Designing a minibinder against a Neokomagataea GGDEF domain-containing protein

Our target is a GGDEF domain-containing protein from Neokomagataea: YIINIDIDNFKKINDKFGHEIGDNVLVYIFNICKLFYPISSYRFGGDELIIISNNNIQLSLYKLYAIFLLIQKFSEINSFNVSISVGIIFCPRAADLNKYLNESDSLMYESKKHNGNYYTLSSCNLN

We start from this 64-residue minibinder: DRKEVNVSPEDVARIRQAIHQALKLLPGLSPAEVARQTEERLARAYRAVARVANGEIKGDQPNQ

This is the structural model for those sequences.
Amino acid sequence: YIINIDIDNFKKINDKFGHEIGDNVLVYIFNICKLFYPISSYRFGGDELIIISNNNIQLSLYKLYAIFLLIQKFSEINSFNVSISVGIIFCPRAADLNKYLNESDSLMYESKKHNGNYYTLSSCNLN
Amino acid sequence: DRKEVNVSPEDVARIRQAIHQALKLLPGLSPAEVARQTEERLARAYRAVARVANGEIKGDQPNQ
Repeated sequence: YIINIDIDNFKKINDKFGHEIGDNVLVYIFNICKLFYPISSYRFGGDELIIISNNNIQLSLYKLYAIFLLIQKFSEINSFNVSISVGIIFCPRAADLNKYLNESDSLMYESKKHNGNYYTLSSCNLN
Repeated sequence: DRKEVNVSPEDVARIRQAIHQALKLLPGLSPAEVARQTEERLARAYRAVARVANGEIKGDQPNQ
């Protein structure tokens, strides 16, 4: 599976609270993702994470729901809202990685319509 | 064979440890509170994925 994660409104967090607080948010989210996927491949583009994992879908969602709950606790302790938007897609062949990365990005953007700790999983055919 | 909730006891232990370590990163939580909230979150996350696996909710509606 490819799991594409983006921090919601990260620029607004930096603008409102300063880069030190924004960096703390980024570090926390990265650290919890690494706790759940210590050996998975990660890619960063500012506020974006890419996880490539051989976990089955139930295990991947178990970890994702746990991550959501941890982000909620982080938000409570810091008294401001932090959330992520997630796109998840099955990548059956490594040769097709770029195609499925593009699809995962679209799924992640769909999650942003819900605003806050949301994922979009594709089960669509990949003709 | 069957495509039920496919999470082993080893997977659960890894998730528990990850939640525990993640909560320890947060300020103001006692060791007892970290332990309690670890088990609470483990159970809540499991219930959510079990509902998805049993077709009770869609994969894109985690908090319904």

Every structure and binding outcome here is computed rather than measured.

The site is largely helical and hydrophobic. The binder's first helix and the following loop cover target Tyr28, Leu35, Phe36, Leu70 and Ile77. Its second helix lies along target Tyr62, Tyr65, Ala66 and Leu69, near target Lys73, while its tail reaches target strand residues Tyr118 and Tyr119. Each design adds script-chosen mutations to the best binder so far, which we call the current lead.

Design 1. Together, p.Ala22Thr, p.Val52Ile and p.Pro62Ile are predicted to weaken binding greatly, so we keep the starting binder. In helix 1, Thr22 loses the backbone hydrogen bond that alanine makes to target Tyr28. In helix 2, Ile52 meets target Tyr65, but in the tail, Ile62 gives up proline's contacts with target Tyr65, Phe68, Tyr118 and Tyr119. Either loss could matter.

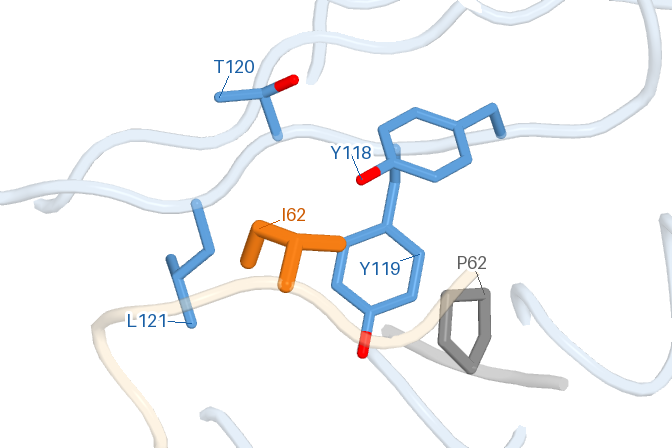
Here is p.Pro62Ile near target Tyr118 and Tyr119, with the old binder overlaid on the new pose; old side chains are gray, new ones orange and target residues blue. Dashes in these pictures mark polar contacts in a single prediction; only those that persist from model to model count as bonds in the text.

Design 2. With p.Leu26Tyr, p.Val52Ile and p.Asp60Tyr, computed binding goes down sharply. In the current lead, loop residue Leu26 nestles among target Tyr28, Lys73, Phe74 and Ile77, and the backbone of Asp60 hydrogen-bonds to target Tyr118. Tyrosine may be too large at position 26, but the mutant cannot be placed reliably, so we have no new contacts to check.

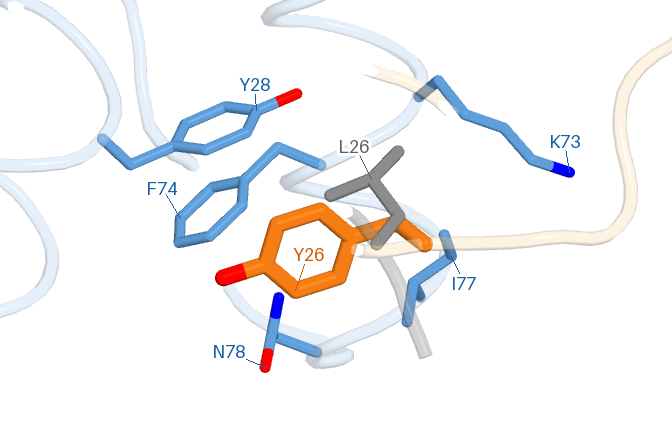
We see p.Leu26Tyr among target Tyr28, Lys73, Phe74 and Ile77.

Design 3. Predicted binding is essentially unchanged by p.Ala22Gly and p.Asp60Gly, and the current lead stays. Gly22 loses alanine's contacts with target Ile32 and Leu70 but retains the hydrogen bond to target Tyr28. At position 60, the backbone hydrogen bond moves from target Tyr118 to Tyr119. Backbone interactions need no side chain, which may explain the tolerance.

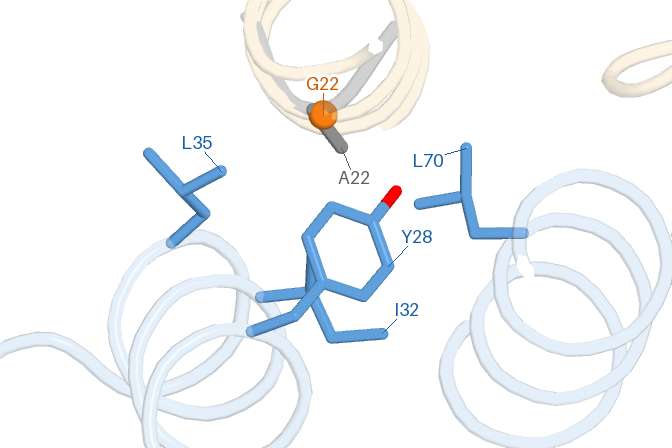
This view shows p.Ala22Gly beside target Tyr28, Ile32 and Leu70.

Design 4. The pair p.Ile15Phe and p.Pro27Met is predicted to destabilize the complex severely. Beforehand, Ile15 in helix 1 rests against target Tyr62 and Lys63, and loop residue Pro27 against target Ile77. Afterward, no dependable arrangement emerges. Crowding by the ring or a loop loosened without proline is plausible, but remains a guess.

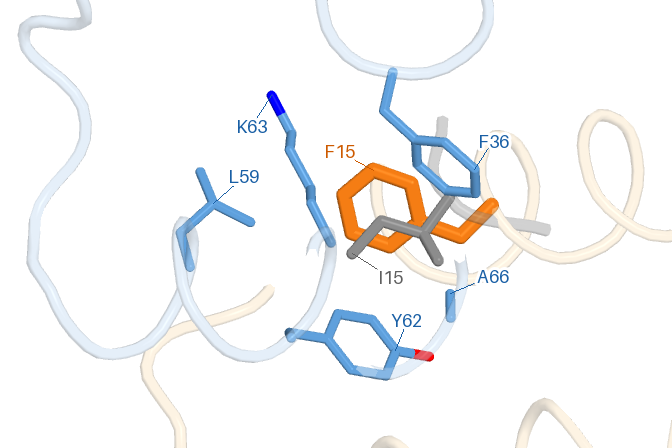
Target Phe36, Tyr62 and Lys63 appear around p.Ile15Phe.

Design 5. Combining p.Arg44Val, p.Tyr46Thr and p.Gln61Tyr reduces predicted binding. In helix 2, Val44 still meets target Leu69, while Thr46 trades aromatic packing against target Tyr62 for a hydrogen bond. Position 61, already peripheral, finds no lasting partner. Binder Leu42 also loses its backbone hydrogen bond to target Tyr62, and Ala45 leaves target Ala66, suggesting a less snugly seated helix.

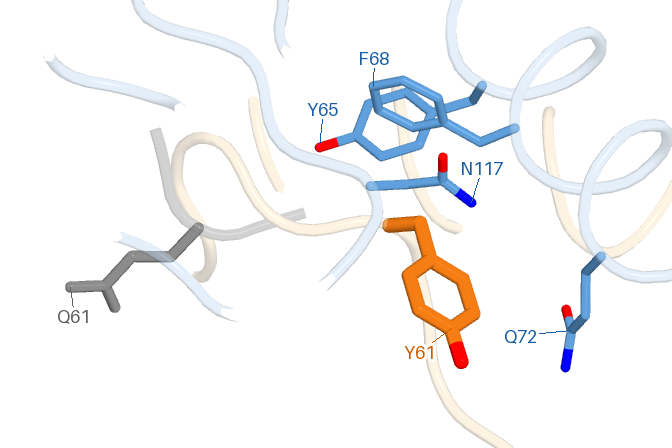
With the old binder overlaid on the new pose, p.Gln61Tyr appears near target Tyr65 and Phe68.

Design 6. Computed binding falls steeply with p.Ile15Thr, p.Ala18Leu and p.Asp60Arg. The smaller, polar Thr15 keeps target Tyr62 but loses target Lys63. Leu18 touches target Leu35 and Phe36, as alanine does, and Arg60 loses the backbone hydrogen bond to target Tyr118. The whole binder shifts, perhaps because the reshaped face of helix 1 fits differently.

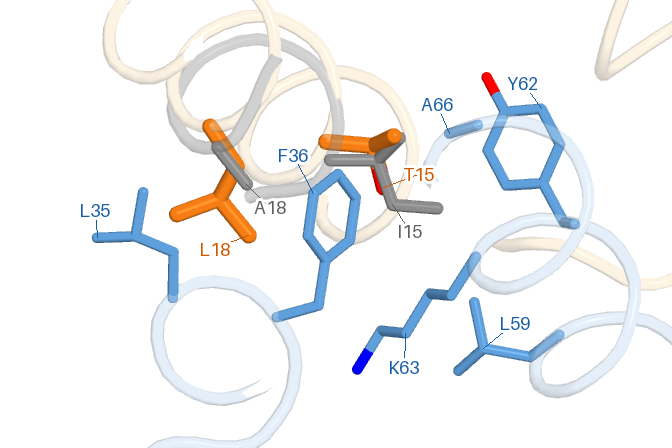
Here are p.Ile15Thr and p.Ala18Leu with target Leu35, Phe36, Tyr62 and Lys63.

Design 7. Introducing p.Tyr46His and p.Asp60Gly leaves predicted binding about level, and neither is kept. His46 preserves the packing against target Tyr62 and adds a hydrogen bond, possibly offsetting the one binder Leu42 loses. Gly60 gives up the backbone bond to target Tyr118 and merely skims the surface.

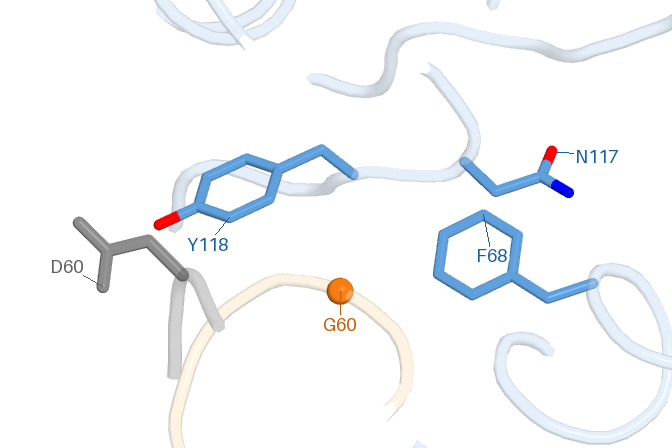
We see p.Asp60Gly near target Phe68, Asn117 and Tyr118, with the old binder overlaid on the new pose.

Design 8. Together, p.Ala22Gly, p.Gln37Leu and p.Arg41Ile are predicted to strengthen binding, and all three enter the current lead. In helix 2, Arg41 holds a positive charge near target Lys73; Ile41 removes that charge and lies against target Ala66 and Leu69. Leu37 settles against target Lys73, which glutamine only grazes, while Gly22 keeps its backbone bond to target Tyr28. Less repulsion and better nonpolar packing are likely reasons, though no mutation is tested alone.

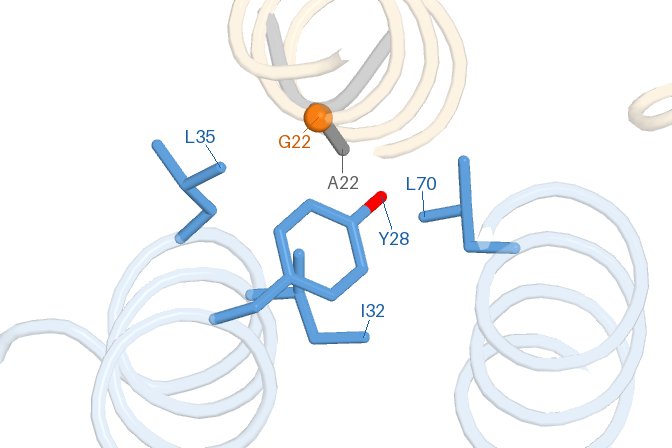
Target Tyr28, Ile32, Leu35 and Leu70 appear around p.Ala22Gly.

Design 9. With p.Gly59Ser and p.Gln61Lys, computed binding holds roughly steady, so the current lead stands. In the tail, Ser59 rests against target Tyr119 but lacks glycine's backbone hydrogen bond to it, perhaps an even trade. Lys61 stays at the fringe, like the glutamine it replaces.

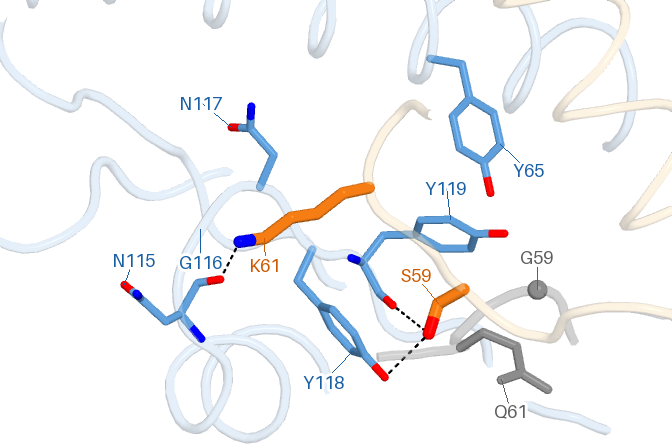
This view shows p.Gly59Ser and p.Gln61Lys with target Tyr65, Asn117, Tyr118 and Tyr119.

Design 10. The set p.Val12Trp, p.Gln21Tyr and p.Asp60Tyr is predicted to weaken binding. In helix 1, Trp12 engages target Tyr62 more fully than valine, and Tyr21 keeps the contact with target Leu35. Position 60 remains marginal, while binder Asn6 loses its backbone hydrogen bond to target Asn56. These contacts do not clearly explain the decline.

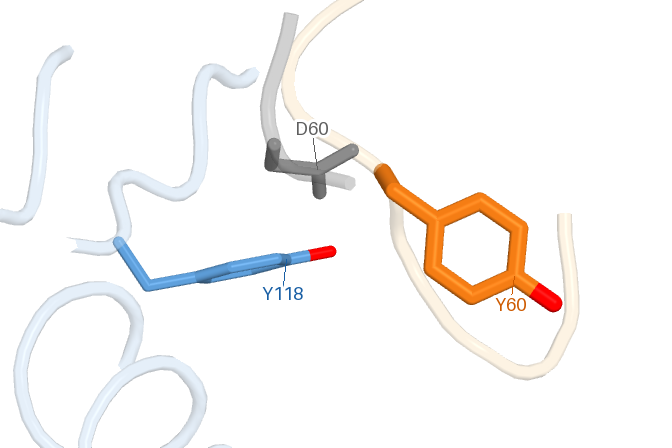
Here is p.Asp60Tyr beside target Tyr118, with the old binder overlaid on the new pose.

Design 11. The pair p.Ala53Leu and p.Gly59Ser is predicted to stabilize the complex, and both join the current lead. Where Ala53 in helix 2 scarcely reaches target Gln58, the longer leucine contacts target Gln58 and Leu126. Ser59 both touches target Tyr119 and retains the backbone hydrogen bond. Serine brings no gain in design 9, which points toward leucine, although the retained bond may contribute. Binder Asn6 again loses its bond to target Asn56, so that bond appears dispensable.

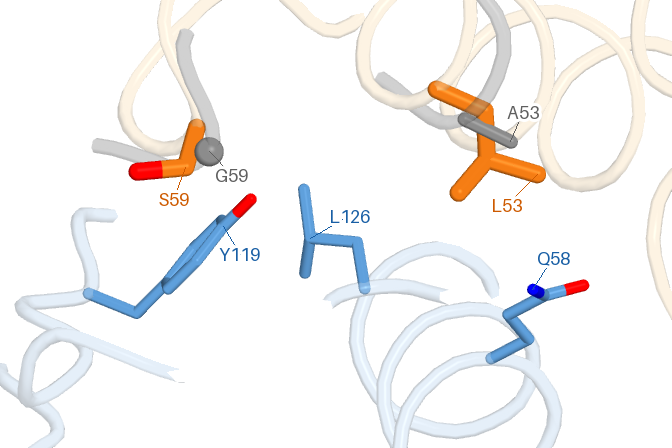
We see p.Ala53Leu and p.Gly59Ser with target Gln58, Tyr119 and Leu126.

Design 12. Predicted binding is greatly reduced by p.Ile19Arg and p.Val52Lys. In the current lead, Ile19 in helix 1 sits against target Phe36 and Ala66, while Val52 only brushes the target. The mutant has no trustworthy placement, so we can only infer that a long, charged side chain suits the nonpolar patch at position 19 poorly. Lys52 may also contribute.

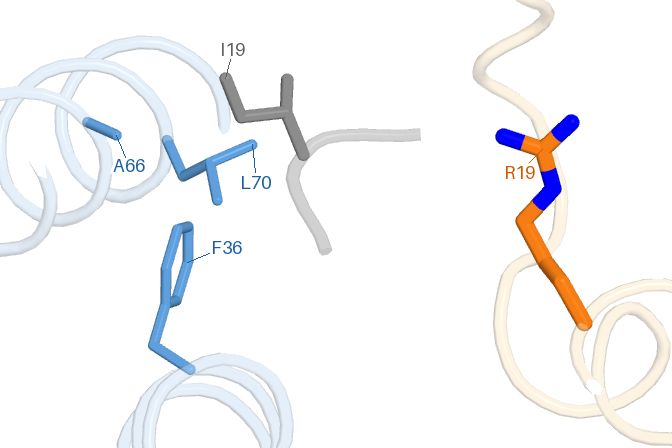
With the variant overlaid on the earlier pose, p.Ile19Arg appears beside target Phe36, Ala66 and Leu70.

Design 13. Computed binding hardly moves with p.Ile41Tyr and p.Tyr46His, and neither is carried forward. Tyr41 keeps target Leu69 and exchanges target Ala66 for Leu70 and Lys73, while binder Leu37 loses that lysine. His46 again touches and hydrogen-bonds to target Tyr62. Position 41 seems to accept uncharged side chains of quite different shapes.

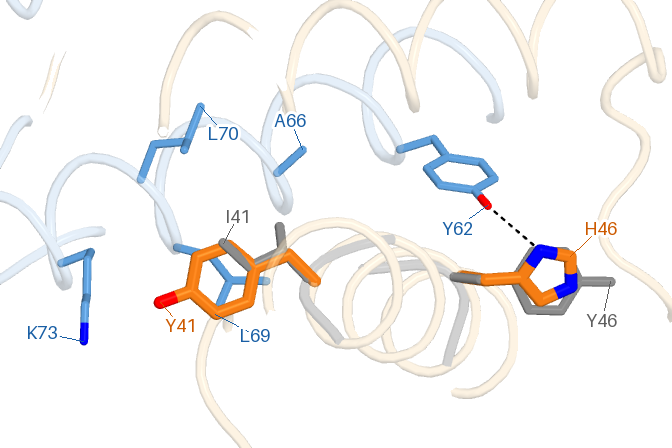
Target Tyr62, Leu69, Leu70 and Lys73 accompany p.Ile41Tyr and p.Tyr46His.

Design 14. After p.Leu23Val and p.Leu37Ile, predicted binding is about the same, and the current lead remains. The shorter Val23 in helix 1 nearly loses target Leu70, but binder Ile41 picks up that contact, possibly compensating. Ile37 lies against target Lys73 just as leucine does.

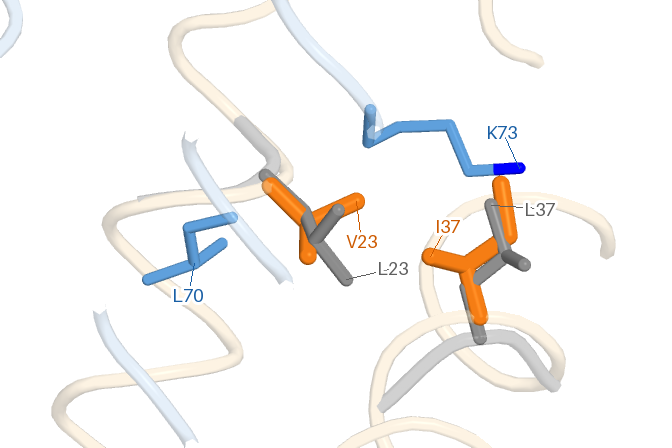
Here are p.Leu23Val and p.Leu37Ile beside target Leu70 and Lys73.

Design 15. Computed binding goes down with p.Val7Arg and p.Pro62Leu. Val7, in the opening loop, covers target Leu59 and Tyr62, whereas arginine makes no stable contact. Leu62 reaches target Tyr65, Phe68 and Leu69, where proline now only skims the surface. That gain may be outweighed by the loss at position 7, along with binder Ile15 leaving target Leu59 and binder Leu53 leaving target Leu126.

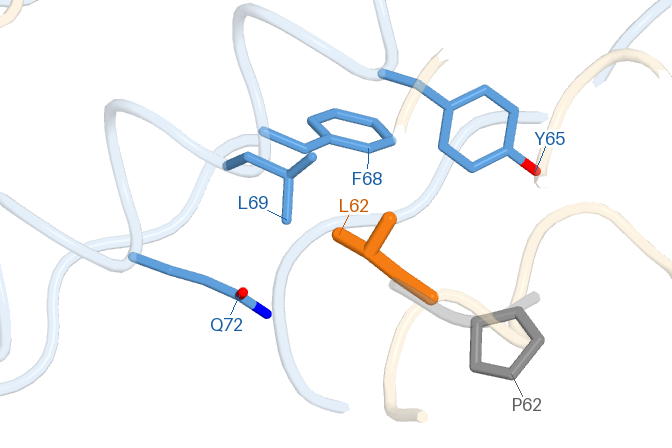
This view shows p.Pro62Leu with target Tyr65, Phe68 and Leu69.

Design 16. Combining p.Leu25Gly, p.Leu42Ile and p.Leu53Asp is predicted to destabilize the complex. In helix 1, Gly25 largely loses target Tyr28. In helix 2, Ile42 keeps the backbone hydrogen bond to target Tyr62 but not the packing, and the charged Asp53 abandons target Gln58 and Leu126. Each removes a leucine contact, so the cost may be shared.

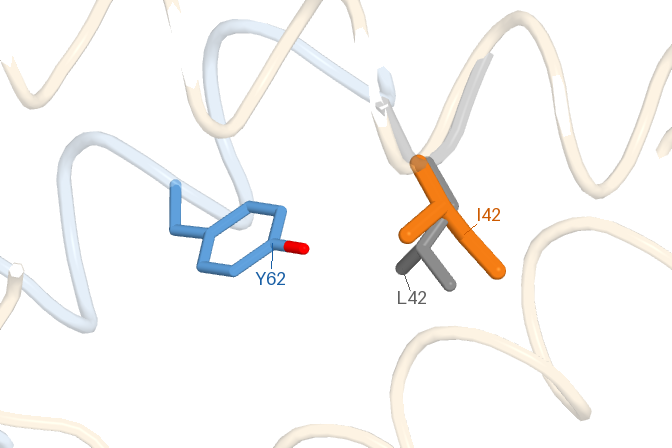
We see p.Leu42Ile beside target Tyr62.

The best binder overall is design 11, carrying p.Ala22Gly, p.Gln37Leu, p.Arg41Ile, p.Ala53Leu and p.Gly59Ser. Its predicted binding improves on the start, and its interface is modelled with confidence. Its sequence is: DRKEVNVSPEDVARIRQAIHQGLKLLPGLSPAEVARLTEEILARAYRAVARVLNGEIKSDQPNQ

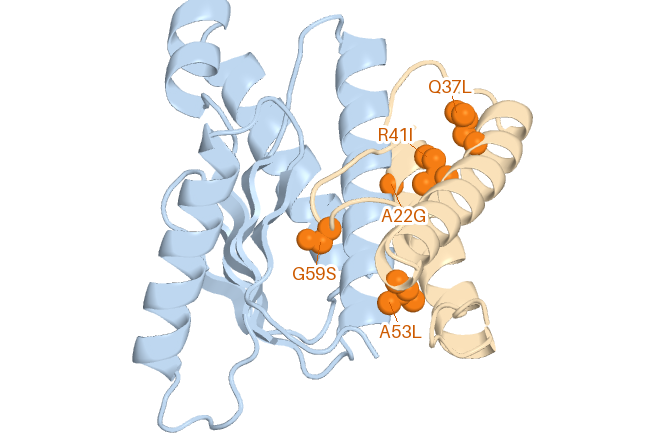
The whole final complex shows the target in pale blue, the binder in pale orange and the side chains that differ from the start as orange spheres.

So what does this target want? The predictions favor a broad nonpolar face. Binder Val7, Ile15 and Ile19 cover target Leu59, Tyr62 and Phe36; binder Leu25 and Leu26 cover target Tyr28; and binder Leu42, Ala45 and Val49 gather around target Tyr62. They also favor uncharged, hydrophobic side chains at binder positions 37 and 41, near target Lys73, and leucine at 53, reaching target Leu126. Elsewhere on the binder, they support glycine or alanine at 22, tyrosine or histidine at 46, and a small residue at 59 whose backbone bonds to target Tyr119.

The predictions argue against charge at binder positions 7, 19, 41 and 53, and against resizing Ile15 or adding bulk at 18, 22 or 26. Every design that replaces binder Val52 also fares much worse, although its sparse contacts do not show why. Because the mutations always arrive in groups, each of these single-position preferences remains an inference.